# Nanobody binding to a Microbacterium LacI family regulator

The starting design is a 120-residue nanobody (VHH) that sits along a helix and the preceding loop of its target, a LacI family DNA-binding transcriptional regulator from an unclassified Microbacterium. The target sequence may represent a single domain. All structures and outcomes here come from a prediction model, and real binding may differ.

Target sequence: MSGERAPTIEDVATAAHVSRSTVSRVINHDPRVSFAVWEAVTRAIQELAYIPDPSAQALARRRGAAPGAEPDAGPV

Starting nanobody: QVQLQESGGGLVQAGGSLRLSCAASGRTSSILSIAWFRQTPGKEREFVAAITMSNGITLYADSVKGRLTISRGNAKNTVSLQMNVLKPDDTAVYYCAALALGSPPGFHYWGQGTQVTVSS

In silico complex, binder last:
């Protein structure tokens, strides 16, 4: 693998065609996520070899620490 | 090809517990996720729970939240469904199914099912 950076949550969101917040919901086991969204996100995580970081995701959710984060693409 | 085999079904009284197991064989390295579905006669198959094999991300149907727990088993390529506080409405044939790398979306590999019967 010649990649210069590890995959990010944004890379997962792009590959799954969902928002970053939707990816975070799946990773954090949110039961309101539809099966179709769960499948798309988890497939992307596994294909990209993304390693979830629950501590960083919990902190970001608590603080909204992604100012200028792109708007959600809507429910998917 | 991937083969799936369920086990652990049986008869249990209401309020009791069962542990179902799903064992995968064949091209198991291609398996991304395993899920449980259930079906009662005259009804459509209902999603119960799913888990990713690589990192344990889970999803549960609302109808089973808090009573059923899906987990990866001790043996490689196995998944368990711990079923607690069982109700007569949980009576069904339980199927495990697999998502595989390179397949279209949706579950394309299914076990033969194991009967769970919850008596009042």

Numbering is sequential along each chain. Nanobody Ser33 in CDR1 and Ala50, Thr52 and Leu59 in CDR2 surround target Trp38, while framework Phe47, Leu59 and CDR3 Phe107 meet target Phe35. Nanobody Thr58, Ser54 and Gly106 hydrogen-bond to target His29, Gln46 and Glu39, respectively.

Every edit is to the nanobody, and each candidate is compared with the parent sequence, the best design so far.

1. Leu59Ser with Gly106Lys is expected to reduce affinity. In the parent sequence, CDR2 Leu59 lies against target Val33, Phe35 and Trp38, and the backbone of CDR3 Gly106 hydrogen-bonds to target Glu39. The candidate has no reliable pose. Serine gives up hydrophobic surface and lysine adds bulk at a backbone contact, so either could be responsible.

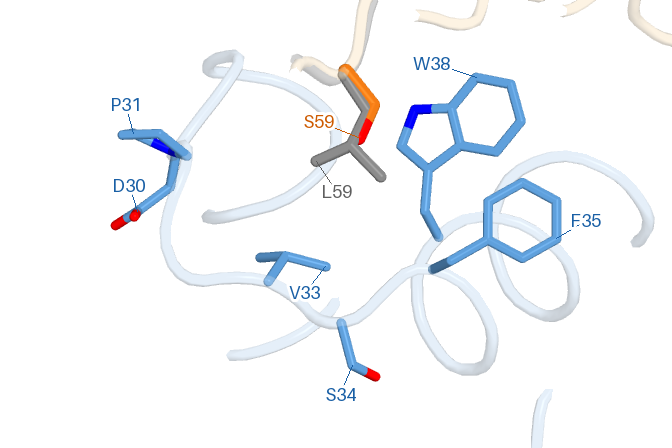
Leu59Ser overlaid on the parent pose near target Val33, Phe35 and Trp38, with the old side chain gray, the new one orange and target residues blue. The close-ups each come from a single predicted structure, whose polar contacts are dashed; only those that persist from model to model count as bonds in the text.

2. Ala100Leu with Leu101Arg is expected to enhance affinity. CDR3 position 100 only grazes target Arg43, before and after. Leu101 rests against target Glu47, whereas Arg101 has just a marginal contact with it. Charge attraction might help, but the contacts do not explain the gain. Both edits enter the parent sequence.

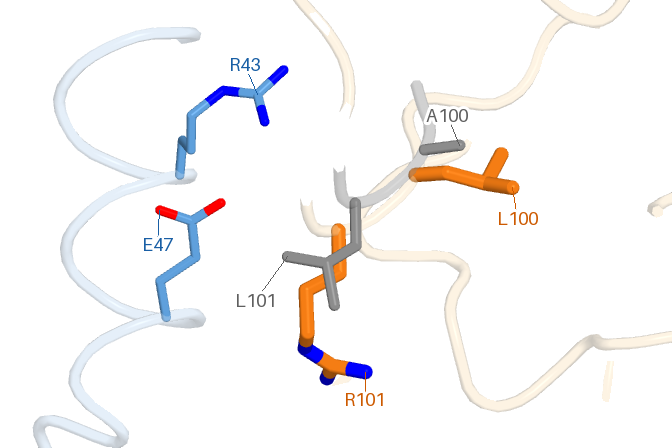
Ala100Leu and Leu101Arg beside target Arg43 and Glu47.

3. Ala50Met with Pro105Tyr ranks far worse. CDR2 Ala50 sits against target Trp38, and CDR3 Pro105 brushes target Glu39 and Arg43. With two larger side chains, the nanobody cannot be placed confidently. Methionine may crowd the tryptophan, or tyrosine may not fit the loop.

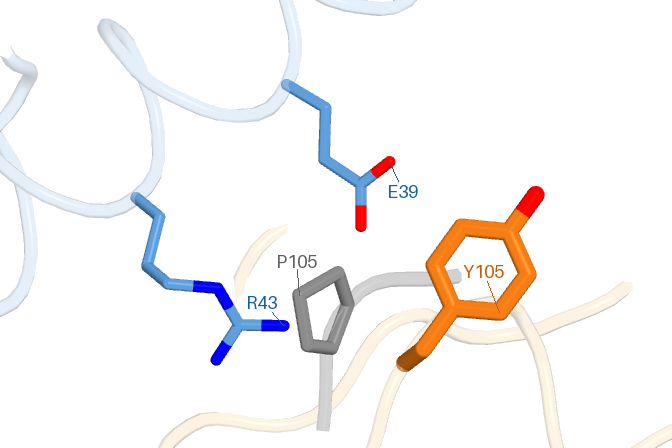
Pro105Tyr overlaid on the parent pose near target Glu39 and Arg43.

4. Ile51Pro with Phe107Tyr is expected to be a much weaker binder. CDR2 Ile51 has little contact with target Trp38, while Phe107 leans on target Phe35. No dependable complex emerges. Proline removes a backbone NH and could distort the strand leading into CDR2, although the tyrosine's added hydroxyl may also matter.

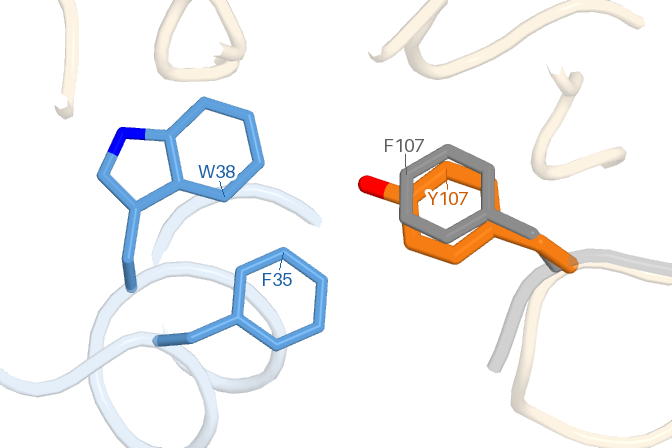
Phe107Tyr overlaid on the parent pose near target Phe35 and Trp38.

5. Ser33Thr with Phe107Lys leaves predicted affinity about the same, and neither edit is kept. Thr33 meets target Trp38 as serine does, but Lys107 has no lasting contact with the target. Nanobody Ala35 now touches target Phe35, and the Thr58 backbone bonds to target Trp38. These gains may offset the lost ring and the lost bond between nanobody Gly106 and target Glu39.

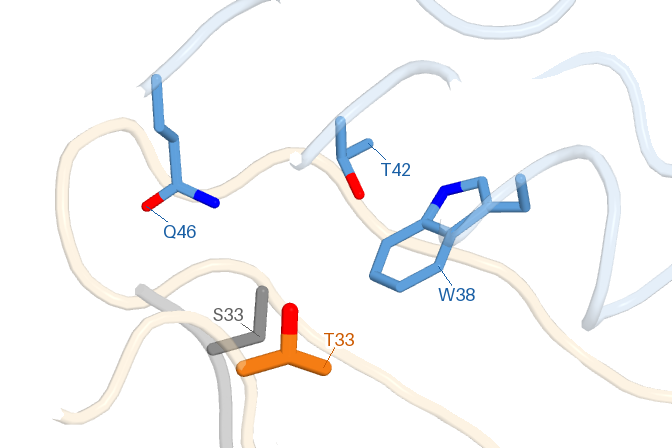
Ser33Thr with target Trp38, Thr42 and Gln46.

6. With Leu32Asn and Leu59Ile, predicted affinity is far lower. CDR1 Leu32 lies against target Gln46 and bonds to it through the backbone, while Leu59 covers target Phe35 and Trp38. The candidate's placement is uncertain. Asparagine is less hydrophobic, and isoleucine branches closer to the backbone, so both contacts could suffer.

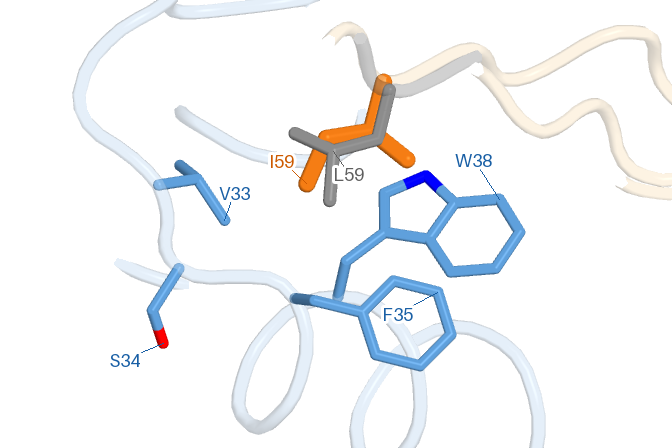
Leu59Ile with target Val33, Phe35 and Trp38.

7. Leu32Gln with Pro104Trp is computed to be strongly unfavorable. The edits replace the leucine at target Gln46 and a CDR3 proline whose backbone bonds to target Arg43, and no reliable pose remains. A second polar residue faring poorly at position 32 suggests a hydrophobic preference, but tryptophan could equally reshape CDR3.

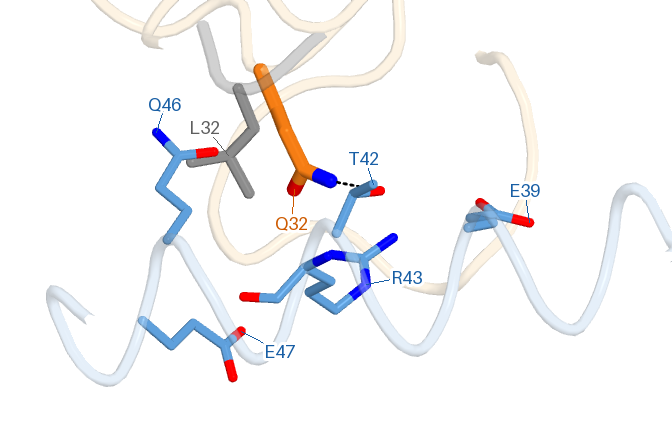
Leu32Gln with target Thr42, Arg43 and Gln46.

8. Arg101Ser with Gly106Tyr ranks much worse. Serine removes the positive charge near target Glu47, and tyrosine puts a ring where the glycine backbone bonds to target Glu39. The model cannot settle on a complex. As with lysine earlier, position 106 may lack room for a large side chain.

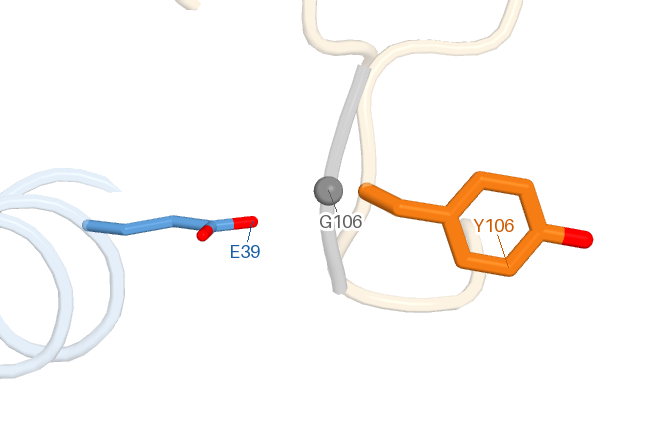
Gly106Tyr overlaid on the parent pose near target Glu39.

9. Thr58Ile with Pro105Lys ranks level with the parent sequence, which stays as it is. CDR2 Ile58 keeps the backbone hydrogen bond to target His29 and replaces threonine's side-chain bond with packing, apparently an even trade. Lys105 only skims target Glu39 and Arg43, as proline does.

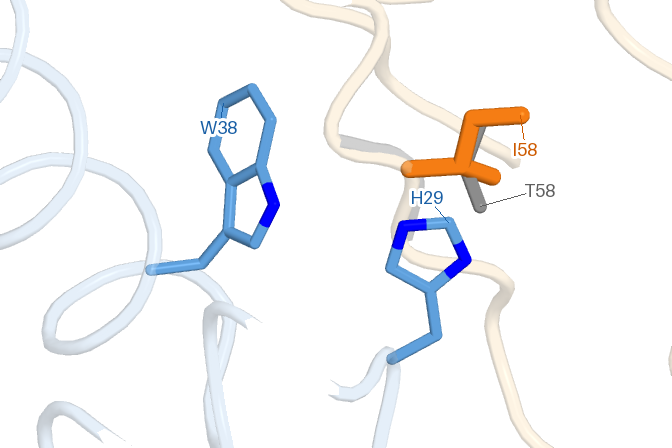
Thr58Ile with target His29 and Trp38.

10. Thr52Ile with Gly102Gln is expected to reduce affinity sharply. CDR2 Thr52 nestles among target Trp38, Thr42 and Gln46, while CDR3 Gly102 is at the fringe of target Arg43 and Glu47. The candidate has no trustworthy pose. Isoleucine may overfill a snug site, or the loop may need glycine's flexibility.

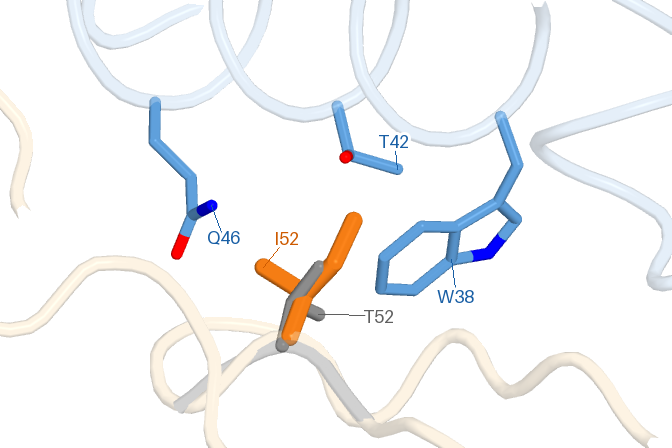
Thr52Ile overlaid on the parent pose near target Trp38, Thr42 and Gln46.

11. Predicted affinity is much lower for Leu99Arg with Gly106His. In the parent sequence, CDR3 Leu99 rests on target Arg43 and Gly106 bonds to target Glu39, but the candidate's contacts cannot be assigned with confidence. Arginine would bring like charges together, and histidine again adds bulk at position 106.

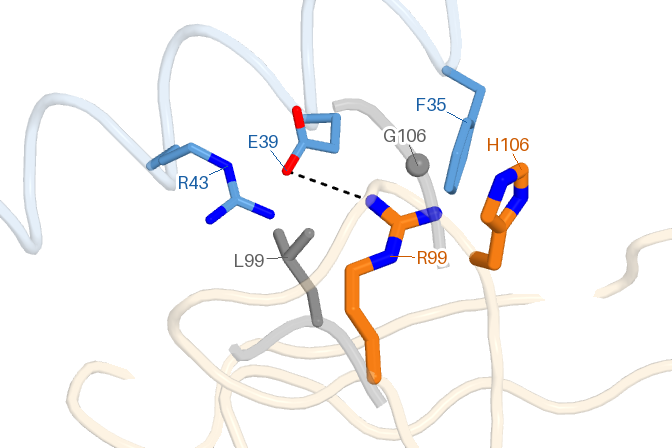
Leu99Arg and Gly106His with target Phe35, Glu39 and Arg43.

12. Ile57Leu with Leu99Lys is expected to be a far weaker binder. CDR2 Ile57 fits against target Val26, Ile27 and Trp38, a hydrophobic patch that leucine's different branching may match less well. Lysine puts another long, positive side chain near target Arg43. Without a credible pose, the two effects cannot be told apart.

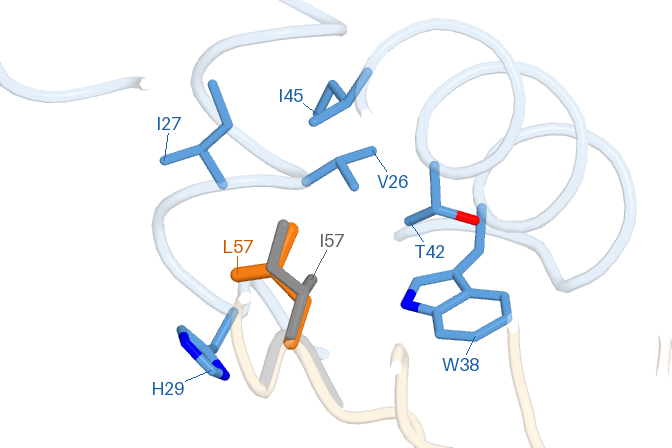
Ile57Leu overlaid on the parent pose near target Val26, Ile27 and Trp38.

13. Leu32Phe with Phe107Met ranks worse. Phe32 spreads across target Thr42, Arg43 and Gln46 but lacks leucine's backbone bond to Gln46. Met107 does not hold on to target Phe35, which nanobody Ala35, Ala50 and His108 now touch. Nanobody Pro104 also loses its bond to target Arg43, and Thr52 and Ile57 lose some packing. The added contacts apparently do not make up for these losses.

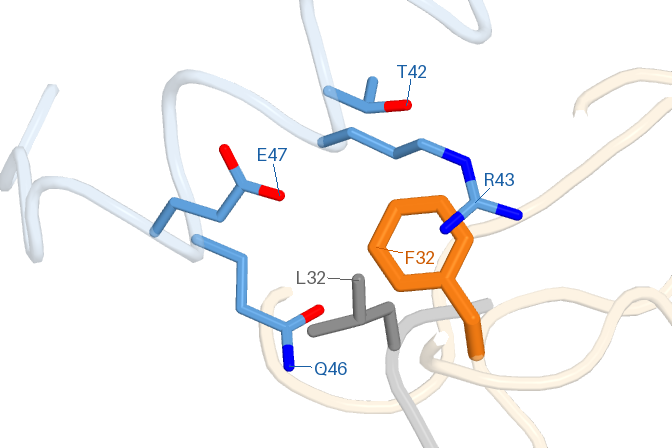
Leu32Phe with target Thr42, Arg43 and Gln46.

14. Thr58Asn with Leu99Tyr is computed to be highly unfavorable, and no convincing complex forms. Asparagine lacks the branching next to the backbone that threonine and isoleucine share, and may fit target His29 less well. Tyrosine may simply be too large for leucine's place beside target Arg43.

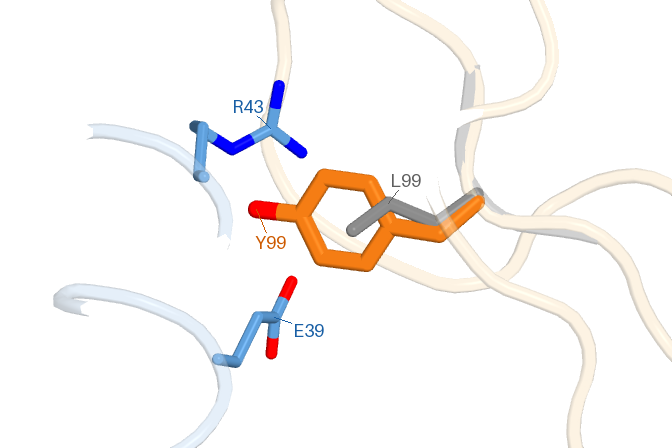
Leu99Tyr overlaid on the parent pose near target Glu39 and Arg43.

15. Thr52Ser with Arg101Leu gives far lower predicted affinity, with no reliable pose. Serine removes a methyl group from the site among target Trp38, Thr42 and Gln46. Leu101 restores the starting residue near target Glu47, where it is compatible with a docked complex. Suspicion therefore falls on the serine, though this candidate does not isolate it.

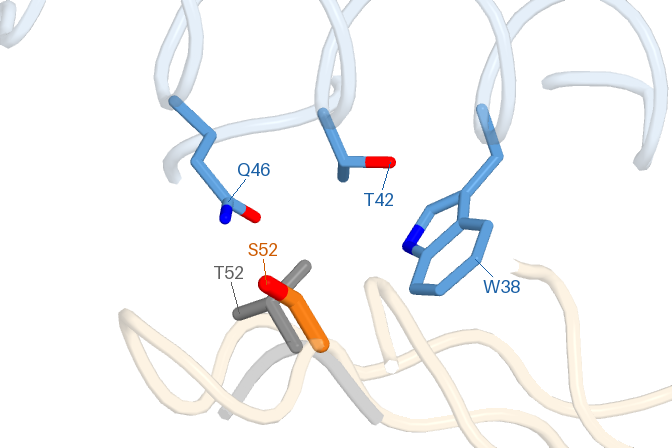
Thr52Ser with target Trp38, Thr42 and Gln46.

16. Ser33Met with Ile57Met ranks far worse. Both original residues touch target Trp38, and Ile57 also reaches target Val26 and Ile27. The candidate's position on the target is unresolved. Since threonine is tolerated at position 33, methionine may be too long there, and it may also lack the compact shape needed at 57.

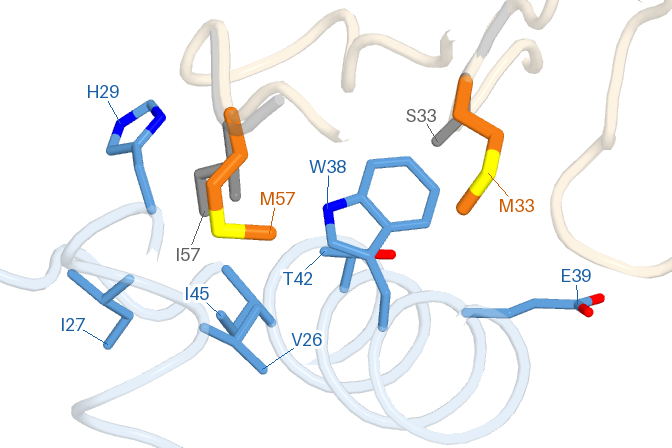
Ser33Met and Ile57Met overlaid on the parent pose near target Val26, Ile27 and Trp38.

17. Ser54Ala with Leu99Asn is expected to be a much stronger binder. CDR2 Ala54 exchanges serine's side-chain hydrogen bond to target Gln46 for a backbone bond and packing. Asn99 only grazes target Glu39 and Arg43, giving up leucine's packing on Arg43, and nanobody Phe107 gains contact with target Glu39. A compact, neutral residue at 99 may let CDR3 settle better, but neither edit can be credited alone. Both are kept.

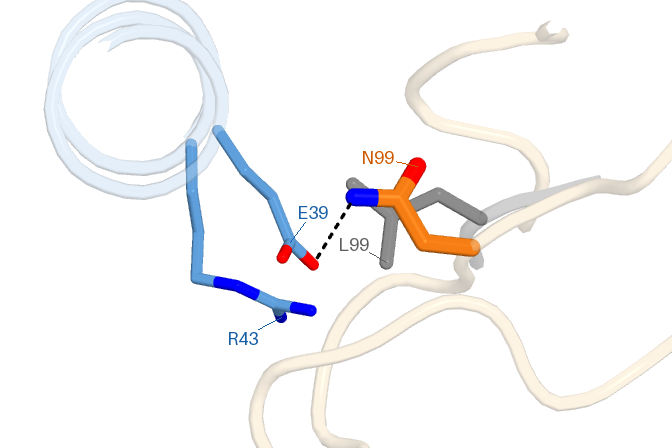
Leu99Asn with target Glu39 and Arg43.

The best design overall is candidate 17, which carries Ser54Ala, Leu99Asn, Ala100Leu and Leu101Arg. It ranks far better than the start, and its predicted interface is moderately confident.

Final nanobody: QVQLQESGGGLVQAGGSLRLSCAASGRTSSILSIAWFRQTPGKEREFVAAITMANGITLYADSVKGRLTISRGNAKNTVSLQMNVLKPDDTAVYYCAANLRGSPPGFHYWGQGTQVTVSS

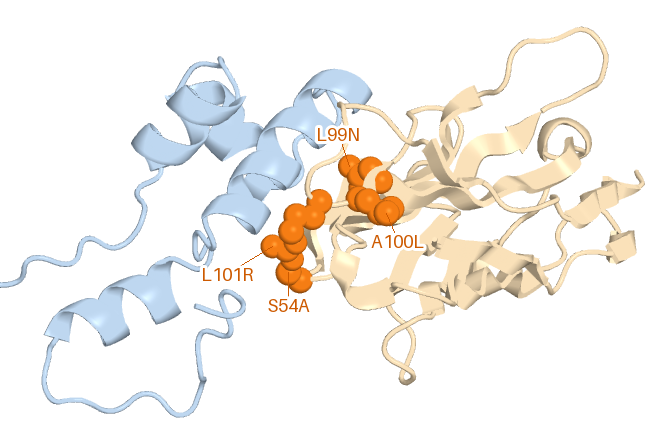
The final complex, with the target pale blue, the nanobody pale orange and side chains that differ from the start as orange spheres.

## What the predictions favor

The predictions favor a close hydrophobic fit around target Phe35 and Trp38. Nanobody Leu59 spans both, Phe37, Phe47 and Phe107 meet Phe35, and the small Ser33, Ala50 and Thr52 accommodate Trp38. Nanobody Ile57 covers target Val26 and Thr42. Lysine at 107 is tolerated alongside Ser33Thr, so that ring seems dispensable in at least one setting.

The target's polar residues are engaged largely through the nanobody backbone: Leu32 and Ala54 bond to target Gln46, Thr58 to target His29, Leu100 and Ser103 to target Arg43, and Gly106 to target Glu39. The favored side chains are leucine at 32, threonine or isoleucine at 58, alanine at 54 paired with asparagine at 99, and leucine at 100 paired with arginine at 101.

The predictions argue against large residues at nanobody positions 33, 50 and 106, long positive or aromatic residues at 99, polar residues at 32, proline at 51, and even conservative replacements at 52, 57 and 59. Because every candidate carries two edits, these preferences for single positions remain inferences.